# Recognition of UspA by a Strand and a Helix: A Case Study

The methionine that opens the target chain is an unusual feature to find in a binding site: a long, flexible, sulfur-containing side chain at the very start of the protein, exposed beside a β-strand. The target is UspA, a universal stress protein from Gammaproteobacteria. The partner is an 87-residue minibinder, altered by a few residues at a time. All structures here are predicted, and the changes in binding are a model's estimates from those structures; nothing has been measured.

Target sequence: MFKTILMPIDLQETHLAVKAVKIAIDEARKHSAEIHVLTVIPGFGMPLVSTFFPDNTIKDAMKTVAKELKKYIASNIPNDITTHPHIAEGSPAERILNLAEKLKSDLIIIPSHAQSLGQVFLGSCAAKVVEHARCSVMVIKG

Starting binder sequence: PEVVALLIVKTRGGTFIFFAYDDGTPRVEFVSDGEVTTISLEEMIRLLREERRELRELGDDPELLRRVERALAFAERQLREERARAQ

The two are predicted to dock like this:
């Protein structure tokens, strides 16, 4: 089935990822898939913001998020499943697409805030990923 | 019923959108040349099998062939599950 799964997760809204994590675990157990969990820190994309913060502020934030991501994985994904944590800073859609291409991912699983009945509403990040991905994309309602 | 998940598969012939509803009912839309058509799981499987055959003959896009093969396996599994629920 799917062998290399990229699953972006917002560590501030992990309730949205519950169903997506269950699906990824099922694929890993049935087909020996590996799971790549990505969290993206939205960057301080404004030049003024970058000027006012010390350089180590971003590095410290990334270290904190990496620690939280590893704790999330340990708590939510069985340790017999091959799982790789990834942290990036910047535009979430661009970082997801870039990593999917680098990994040659078979599937991107995106937890979503979808609320529409009869037509799936995609947030701007999910819409960009669907539009530009070179692999299949699964969108899971939180 | 409410849509709880969707799978989007882009192929050379068009884009398949598989909708999963909370009652287990599948729905497939096929998007080609700006037209959206509702199709059955059986028709999705037929189209994917035809595209797999063509990609194997041409040999020009191994990544697309893998994507089509994985989508086909997914669709075949969904059809088996649908038939099991109906019986």
């Amino acid at each position: 089935m799917f062998k290399t799964i990229l699953m972006p997760i917002d560590l501030q809204e992990t309730h949205l990822a519950v169903k997506a994590v269950k699906i990824a675990i099922d694929e890993a157990r049935k087909h020996s898939a590996e799971i790549h969990v990505l969290t993206v820190i939205p960057g301080f994309g404004m030049p003024l913001v970058s000027t006012f913060f010390p350089d180590n502020t971003i590095k410290d934030a990334m270290k904190t998020v990496a620690k939280e991501l590893k704790k999330y994985i340990a708590s939510n994904i069985p340790n017999d499943i091959t799982t790789h944590p990834h942290i990036a800073e910047g535009s979430p859609a661009e970082r997801i697409l870039n990593l999917a291409e680098k990994l040659k991912s078979d599937l991107i699983i995106i937890p979503s805030h979808a609320q529409s009945l009869g037509q799936v509403f995609l947030g701007s990040c999910a819409a960009k990923v669907v539009e530009h991905a070179r692999c299949s994309v699964m969108v899971i309602k939180g | 019923p409410e849509v709880v998940a969707l799978l989007i598969v882009k192929t050379r012939g068009g884009t398949f959108i598989f909708f999963a509803y909370d009652d287990g009912t599948p729905r497939v839309e096929f998007v080609s040349d700006g037209e959206v058509t509702t199709i059955s799981l059986e028709e999705m499987i037929r189209l994917l099998r035809e595209e797999r055959r063509e990609l194997r003959e041409l040999g020009d896009d191994p990544e697309l062939l893998r994507r089509v093969e994985r989508a086909l396996a997914f669709a075949e599994r969904q059809l088996r599950e649908e038939r099991a629920r109906a019986q």

The site combines the target's last strand, S136 to K141, with M1, F2 and a charged rim that includes E27, K30, E101, D106 and R134. In the starting model, the binder's first strand pairs with the target's strand, backbone to backbone: V4 with K141, L6 with V139 and I8 with V137. The binder's second helix covers the rim. There R70 packs on M1 and F2 and forms a salt bridge with D106, while R77 pairs with E27. Each mutant below is compared with the parent sequence, meaning the best design so far.

## V3F/K10E/E63H

The mutant V3F/K10E/E63H is predicted to bind much more weakly, and the parent sequence stays as it was. In the parent, the side chain of binder K10, on the first strand, hydrogen-bonds to the backbone of target V130 and E131. V3 only grazes V120 and K141, and E63 lies at the edge of R134. The model finds no reliable placement for the mutant, so its new contacts cannot be read. Reversing the charge at position 10, close to acidic E131, is a plausible cause, but the three edits are not separated.

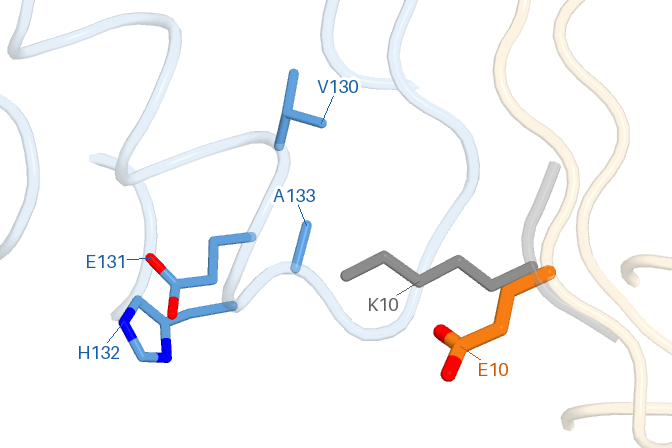
K10E in the parent's pose, with the old side chain gray, the new one orange and target residues V130, E131, H132 and A133 blue. Only one of the repeated predictions is pictured each time, with dashes for its possible hydrogen bonds; the discussion ignores those that don't recur across predictions.

## L6A

L6A is predicted to strengthen binding, and it becomes part of the parent sequence. Binder L6 sits mid-strand, packing on target V120 and V139 while its backbone pairs with V139. Alanine gives up the packing but keeps the pairing. Elsewhere, binder R66 gains a hydrogen bond to the backbone of K104, and R67 packs on R134. A likely reading is that this position favors a small side chain that lets the strands pair without crowding.

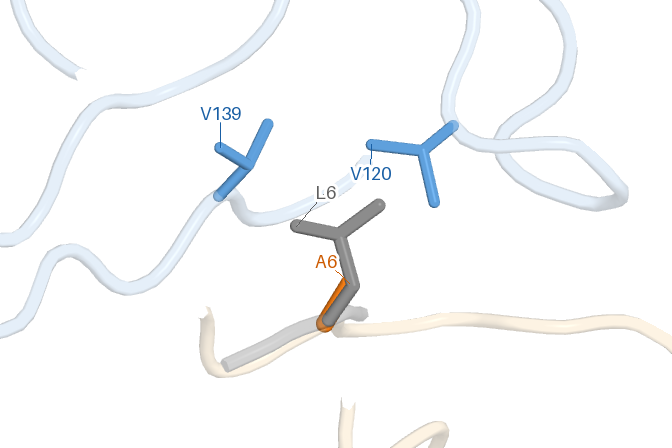
L6A beside target residues V120 and V139.

## R67Q

With the single edit R67Q, binding is predicted to weaken, so the parent sequence is retained. Binder R67, on the second helix, hydrogen-bonds to the backbone of target R134 and packs on R134 and C135. Glutamine, shorter and uncharged, keeps only the packing on C135. It also removes a positive charge from the neighborhood of R134, yet this brings no predicted gain. The contacts show what disappears without settling which loss matters.

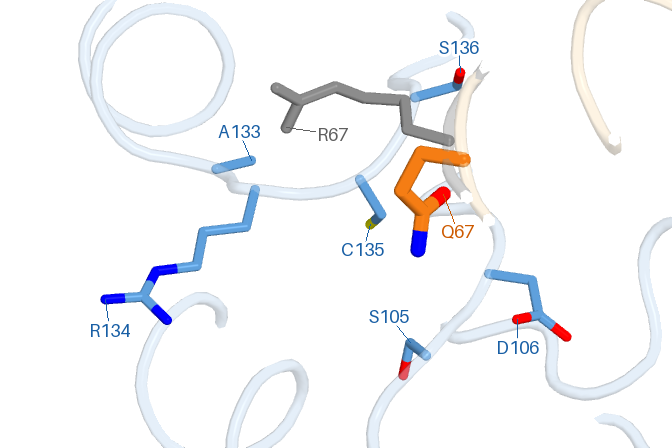
R67Q beside target residues S105, D106, A133, R134, C135 and S136.

## K10E/I17V/R70Q

The triple mutant K10E/I17V/R70Q is predicted to be strongly deleterious and is not carried forward. Binder K10 now reaches the backbone of target V130, E131 and A133. R70 packs on M1, F2 and D106, bridges to D106 and hydrogen-bonds to the backbone of M1; I17 scarcely meets V120. No dependable pose emerges for the mutant. Glutamine has no charge to pair with D106, and glutamate reverses the charge at position 10, so either edit could contribute.

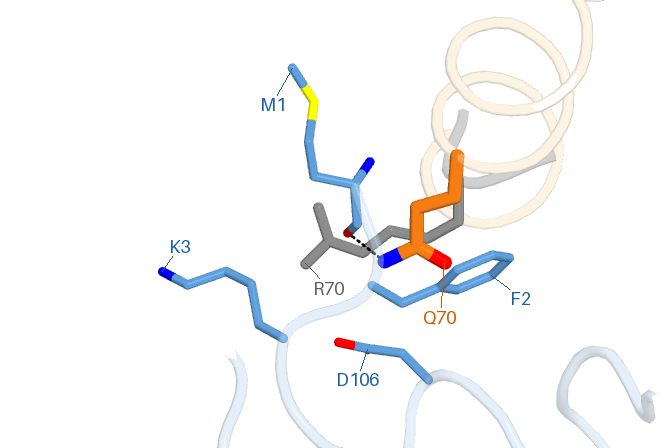
R70Q beside target residues M1, F2, K3 and D106.

## E2D

E2D is predicted to be neutral, and the parent sequence does not change. Binder E2, in the loop before the first strand, forms a salt bridge with target K141. Aspartate is one carbon shorter but carries the same negative charge, and the bridge persists. Neighboring V3 loses its packing on L117, with no clear predicted cost. Charge appears to matter more here than exact length.

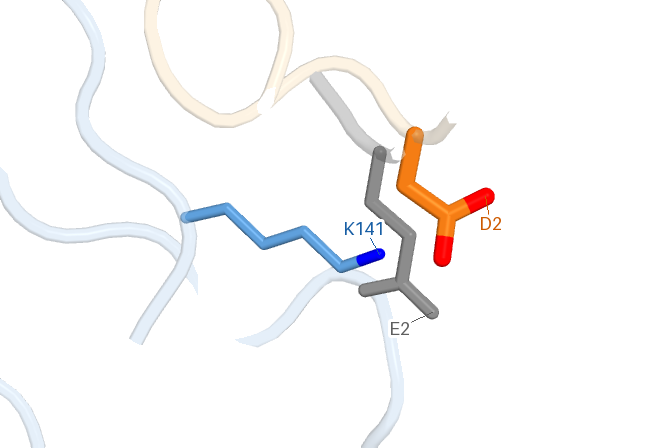
E2D beside target residue K141.

## I8Y/F74L

The mutant I8Y/F74L is predicted to bind far more weakly, leaving the parent sequence in place. On the binder's strand, Y8 still packs on target V130, adds V139 and keeps its backbone bond to V137. On the helix, F74 packs on F2 and M138, whereas L74 makes no steady contact. R66 also loses its bonds to K104 and D106, and R67 its packing on R134. The loss of an aromatic surface at position 74 is a reasonable suspect, though the pair is never split.

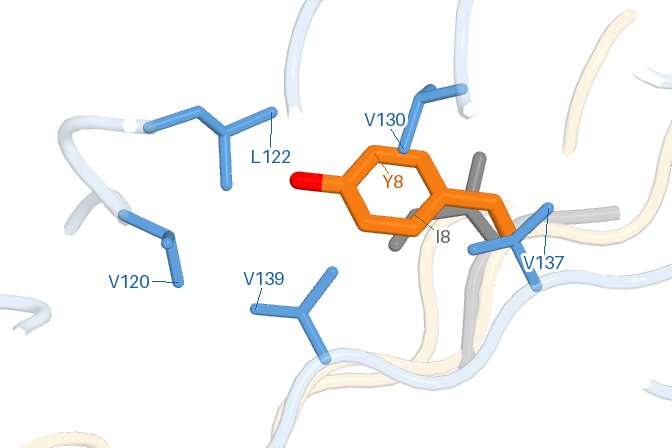
I8Y beside target residues V120, L122, V130, V137 and V139.

## K10N/R66K/E81L

For K10N/R66K/E81L the prediction is a large loss of binding, and the parent sequence stands. Binder N10 keeps a hydrogen bond to the backbone of target V130 but loses those to E131 and A133. R66, which bonds to the backbone of K104 and S105 and bridges to D106, becomes a lysine without steady contact. E81 bridges to K30; uncharged leucine cannot. Three polar anchors shrink or vanish together, so their separate costs remain unknown.

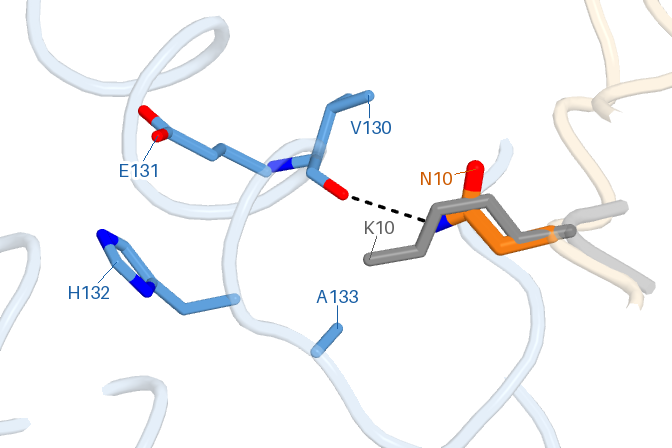
K10N beside target residues V130, E131, H132 and A133.

## E57A

E57A is predicted to make no real difference, and the parent sequence is kept. Binder E57 lies on the first helix and has no steady contact with the target, either as glutamate or as alanine. Removing a charge this far from the interface would be expected to matter little.

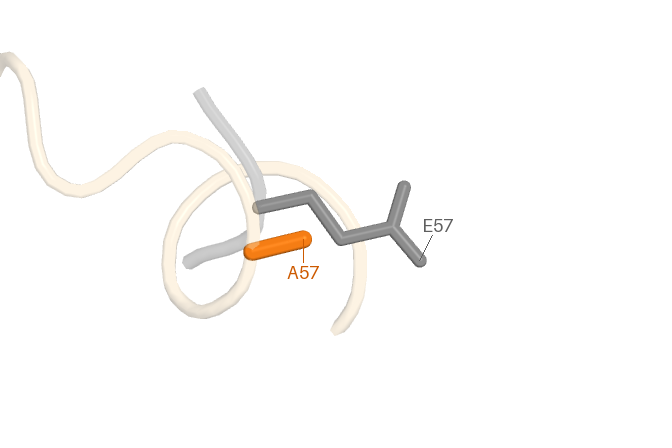
E57A, with no target residue close enough to be drawn.

## K10E/R67W

The double mutant K10E/R67W is predicted to weaken binding severely, and neither edit is retained. In the parent, binder K10 holds the backbone of target V130, E131 and A133, while R67 holds that of R134 and packs on R134 and C135. The mutant yields no trustworthy pose. Glutamate again puts negative charge near E131, but tryptophan is also much bulkier than arginine, and the result cannot be divided between them.

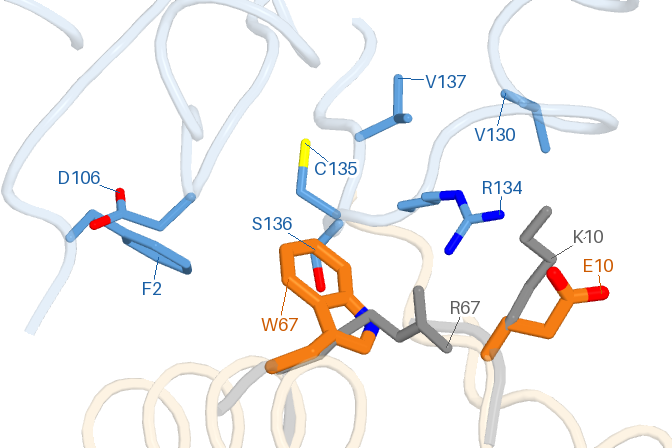
K10E and R67W in the parent's pose, beside target residues F2, D106, V130, R134, C135, S136 and V137.

## L7P/E81D

The mutant L7P/E81D is predicted to bind much more weakly, so the parent sequence persists. Binder L7, on the pairing strand, packs on target F2 and M138; E81, on the helix, bridges to K30. The model cannot place the mutant with confidence. Proline restricts the backbone and lacks the N–H that strands normally use, which makes it the likelier source of trouble, although E81D is not tested apart from it here.

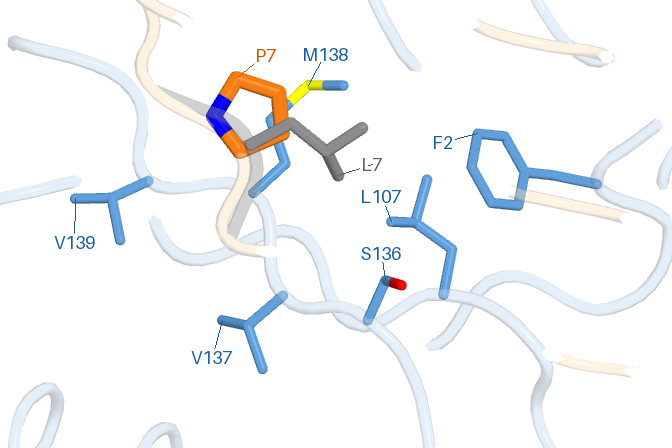
L7P in the parent's pose, beside target residues F2, L107, S136, V137, M138 and V139.

## I8T/F74Y

I8T/F74Y is predicted to be deleterious, and the parent sequence remains. The direct contacts survive: binder T8 packs on target V130 and pairs with V137, and Y74 packs on F2 and M138. The listed losses lie elsewhere, at R66 with K104 and R67 with R134. Both edits add a hydroxyl to side chains that face largely nonpolar neighbors, a possible but unproven reason for the decline.

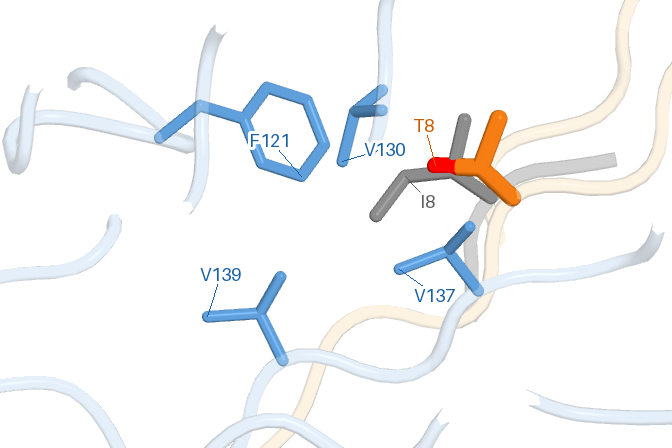
I8T beside target residues F121, V130, V137 and V139.

## E82A

Replacing E82 with alanine is predicted to be neutral, and the edit is not adopted. Binder E82 is on the second helix but makes no steady contact with the target, and neither does A82. The hydrogen bond from R66 to the backbone of K104 disappears in this model, with no clear predicted penalty. The side chain at position 82 seems to lie outside the working interface.

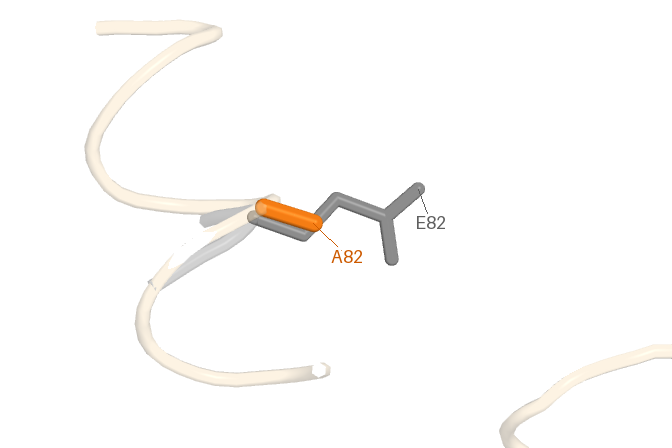
E82A, with no target residue close enough to be drawn.

## P26F/F74W

The mutant P26F/F74W is predicted to bind more tightly, and both edits enter the parent sequence. Binder position 26, on the third strand, has no steady target contact before or after. At position 74, tryptophan keeps the packing on target F2 and M138 and adds a hydrogen bond to E27. Its broad aromatic surface and its polar N–H suit this mixed patch. The contacts point toward F74W, but without the single mutants P26F cannot be dismissed.

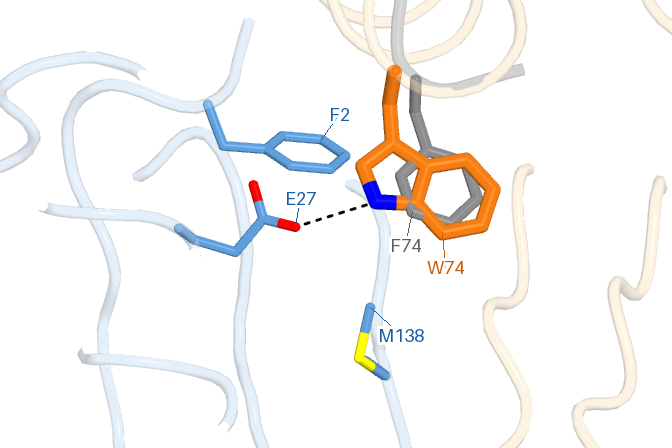
F74W beside target residues F2, E27 and M138.

## K10L/E69A/R77H

K10L/E69A/R77H is predicted to weaken binding, and the parent sequence is unchanged. Binder L10 merely skims target V130, losing all of lysine's hydrogen bonds to the backbone. A69 gives up a marginal contact with M1. R77 bridges to E27, hydrogen-bonds to H31 and packs on K30 and H31; H77 retains only the packing on H31. Lost polar contacts at positions 10 and 77 offer a plausible explanation, but not a way to rank the edits.

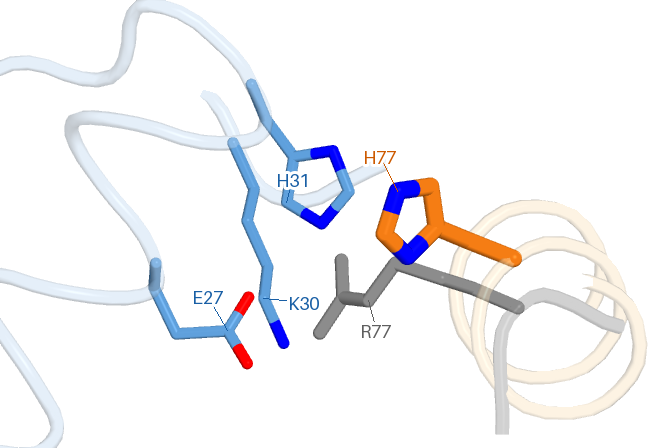
R77H beside target residues E27, K30 and H31.

## A6V

A6V is predicted to bind more weakly than the parent sequence, which therefore keeps its alanine. Binder V6 preserves the backbone pairing with target V139 and even gains packing on L117. Meanwhile, E63 loses its salt bridge with R134, and R67 comes near that same positive charge. The extra nonpolar contact does not bring a predicted benefit, consistent with a preference for a small side chain here.

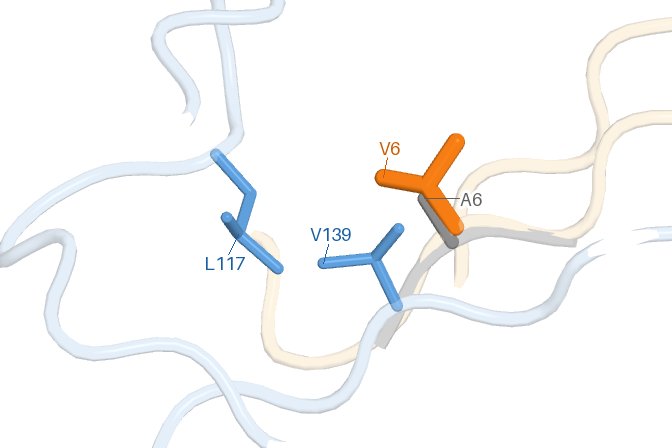
A6V beside target residues L117 and V139.

## A5G/L7V/F19M

The mutant A5G/L7V/F19M is predicted to bind far more weakly, and the parent sequence is preserved. Binder G5 still touches the target's strand only lightly. V7 keeps M138 but loses F2, and M19 loses the packing on V120 that F19 provides. E63 also gives up its bridge to R134, and W74 its bond to E27, while R67 gains a bridge to E101. Reduced nonpolar contact at positions 7 and 19 may contribute; glycine's added flexibility is a further possibility.

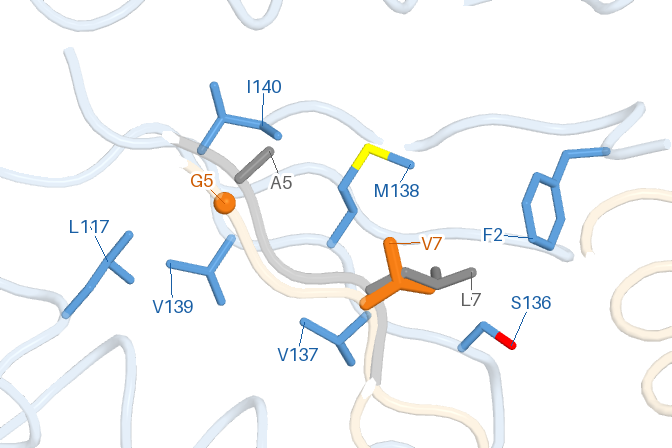
A5G and L7V beside target residues F2, L117, S136, V137, M138, V139 and I140.

## V4M/K10I/E63S

V4M/K10I/E63S is predicted to be strongly deleterious, so none of its edits is kept. Binder M4 retains its backbone bond to target K141. I10 packs on V130 but forfeits lysine's hydrogen bonds to the backbone of V130, E131 and A133. S63 replaces a salt bridge to R134 with a hydrogen bond to that residue's backbone. Lost polar and charged contacts fit the prediction, though the shares of positions 10 and 63 cannot be told apart.

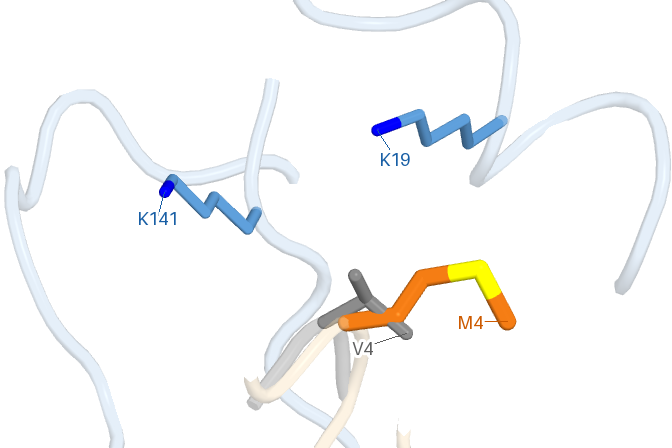
V4M beside target residues K19 and K141.

## I8W/R67H/E81D

The mutant I8W/R67H/E81D is predicted to strengthen binding, and all three edits join the parent sequence. Binder W8 packs on target L122, V130 and V139 while keeping its backbone bond to V137. H67 retains C135 but loses R134, and D81 no longer bridges to K30. W74 also loses its bond to E27. The larger aromatic surface at position 8 is the clearest gain among these contacts, but the edits arrive together and their effects remain unseparated.

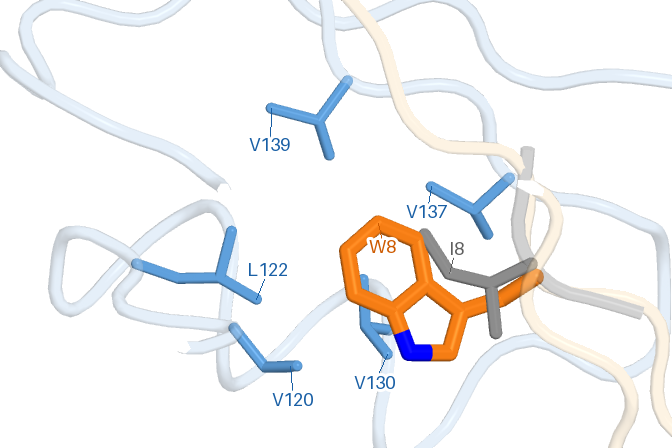
I8W beside target residues V120, L122, V130, V137 and V139.

## The resulting complex

This last mutant is the best design overall, and it is predicted to bind far more tightly than the starting design. It carries L6A, I8W, P26F, R67H, F74W and E81D, and the model places its interface with confidence.

Final binder sequence: PEVVAALWVKTRGGTFIFFAYDDGTFRVEFVSDGEVTTISLEEMIRLLREERRELRELGDDPELLRHVERALAWAERQLRDERARAQ

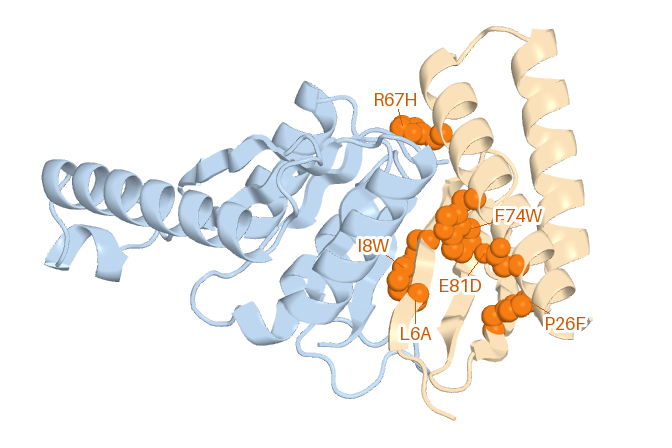
The whole final complex, with the target pale blue, the binder pale orange and the side chains that differ from the start shown as orange spheres.

## What this target wants from a binder

The predictions favor a binder strand that pairs with the target's V137, V139 and K141 through its backbone at positions 8, 6 and 4. Position 6 calls for a small side chain: alanine is predicted to outperform both leucine and valine, each in a single-edit comparison. Position 7 suits leucine, which can pack on M138. Proline and valine there appear only in failing combinations, so the case against them is suggestive. At position 8, tryptophan offers broad nonpolar contact with L122, V130 and V139, although its benefit is not isolated.

Position 10 favors lysine, whose long, charged side chain reaches the backbone of V130, E131 and A133. Glutamate, asparagine, leucine and isoleucine all accompany predicted losses, always with other edits. Acidic or purely nonpolar replacements are therefore poor first choices.

On the helix, position 74 favors a large aromatic side chain against F2 and M138, with tryptophan the leading candidate. Arginines at positions 66 and 70 suit D106, and R70 also covers M1. An acid at position 63 can pair with R134, despite nearby E101, and either acid at position 2 can pair with K141. Position 67 is less settled: arginine is predicted to be better than glutamine, yet histidine belongs to the best combination. Losing the bridge from position 81 to K30 is likewise tolerated there.

Positions 57 and 82 accept alanine with little predicted effect, leaving them free for other needs. The broader lesson is to keep the strand pairing, match the charged rim, and spend bulk where nonpolar target side chains can receive it. More contact alone is no guarantee, as A6V shows.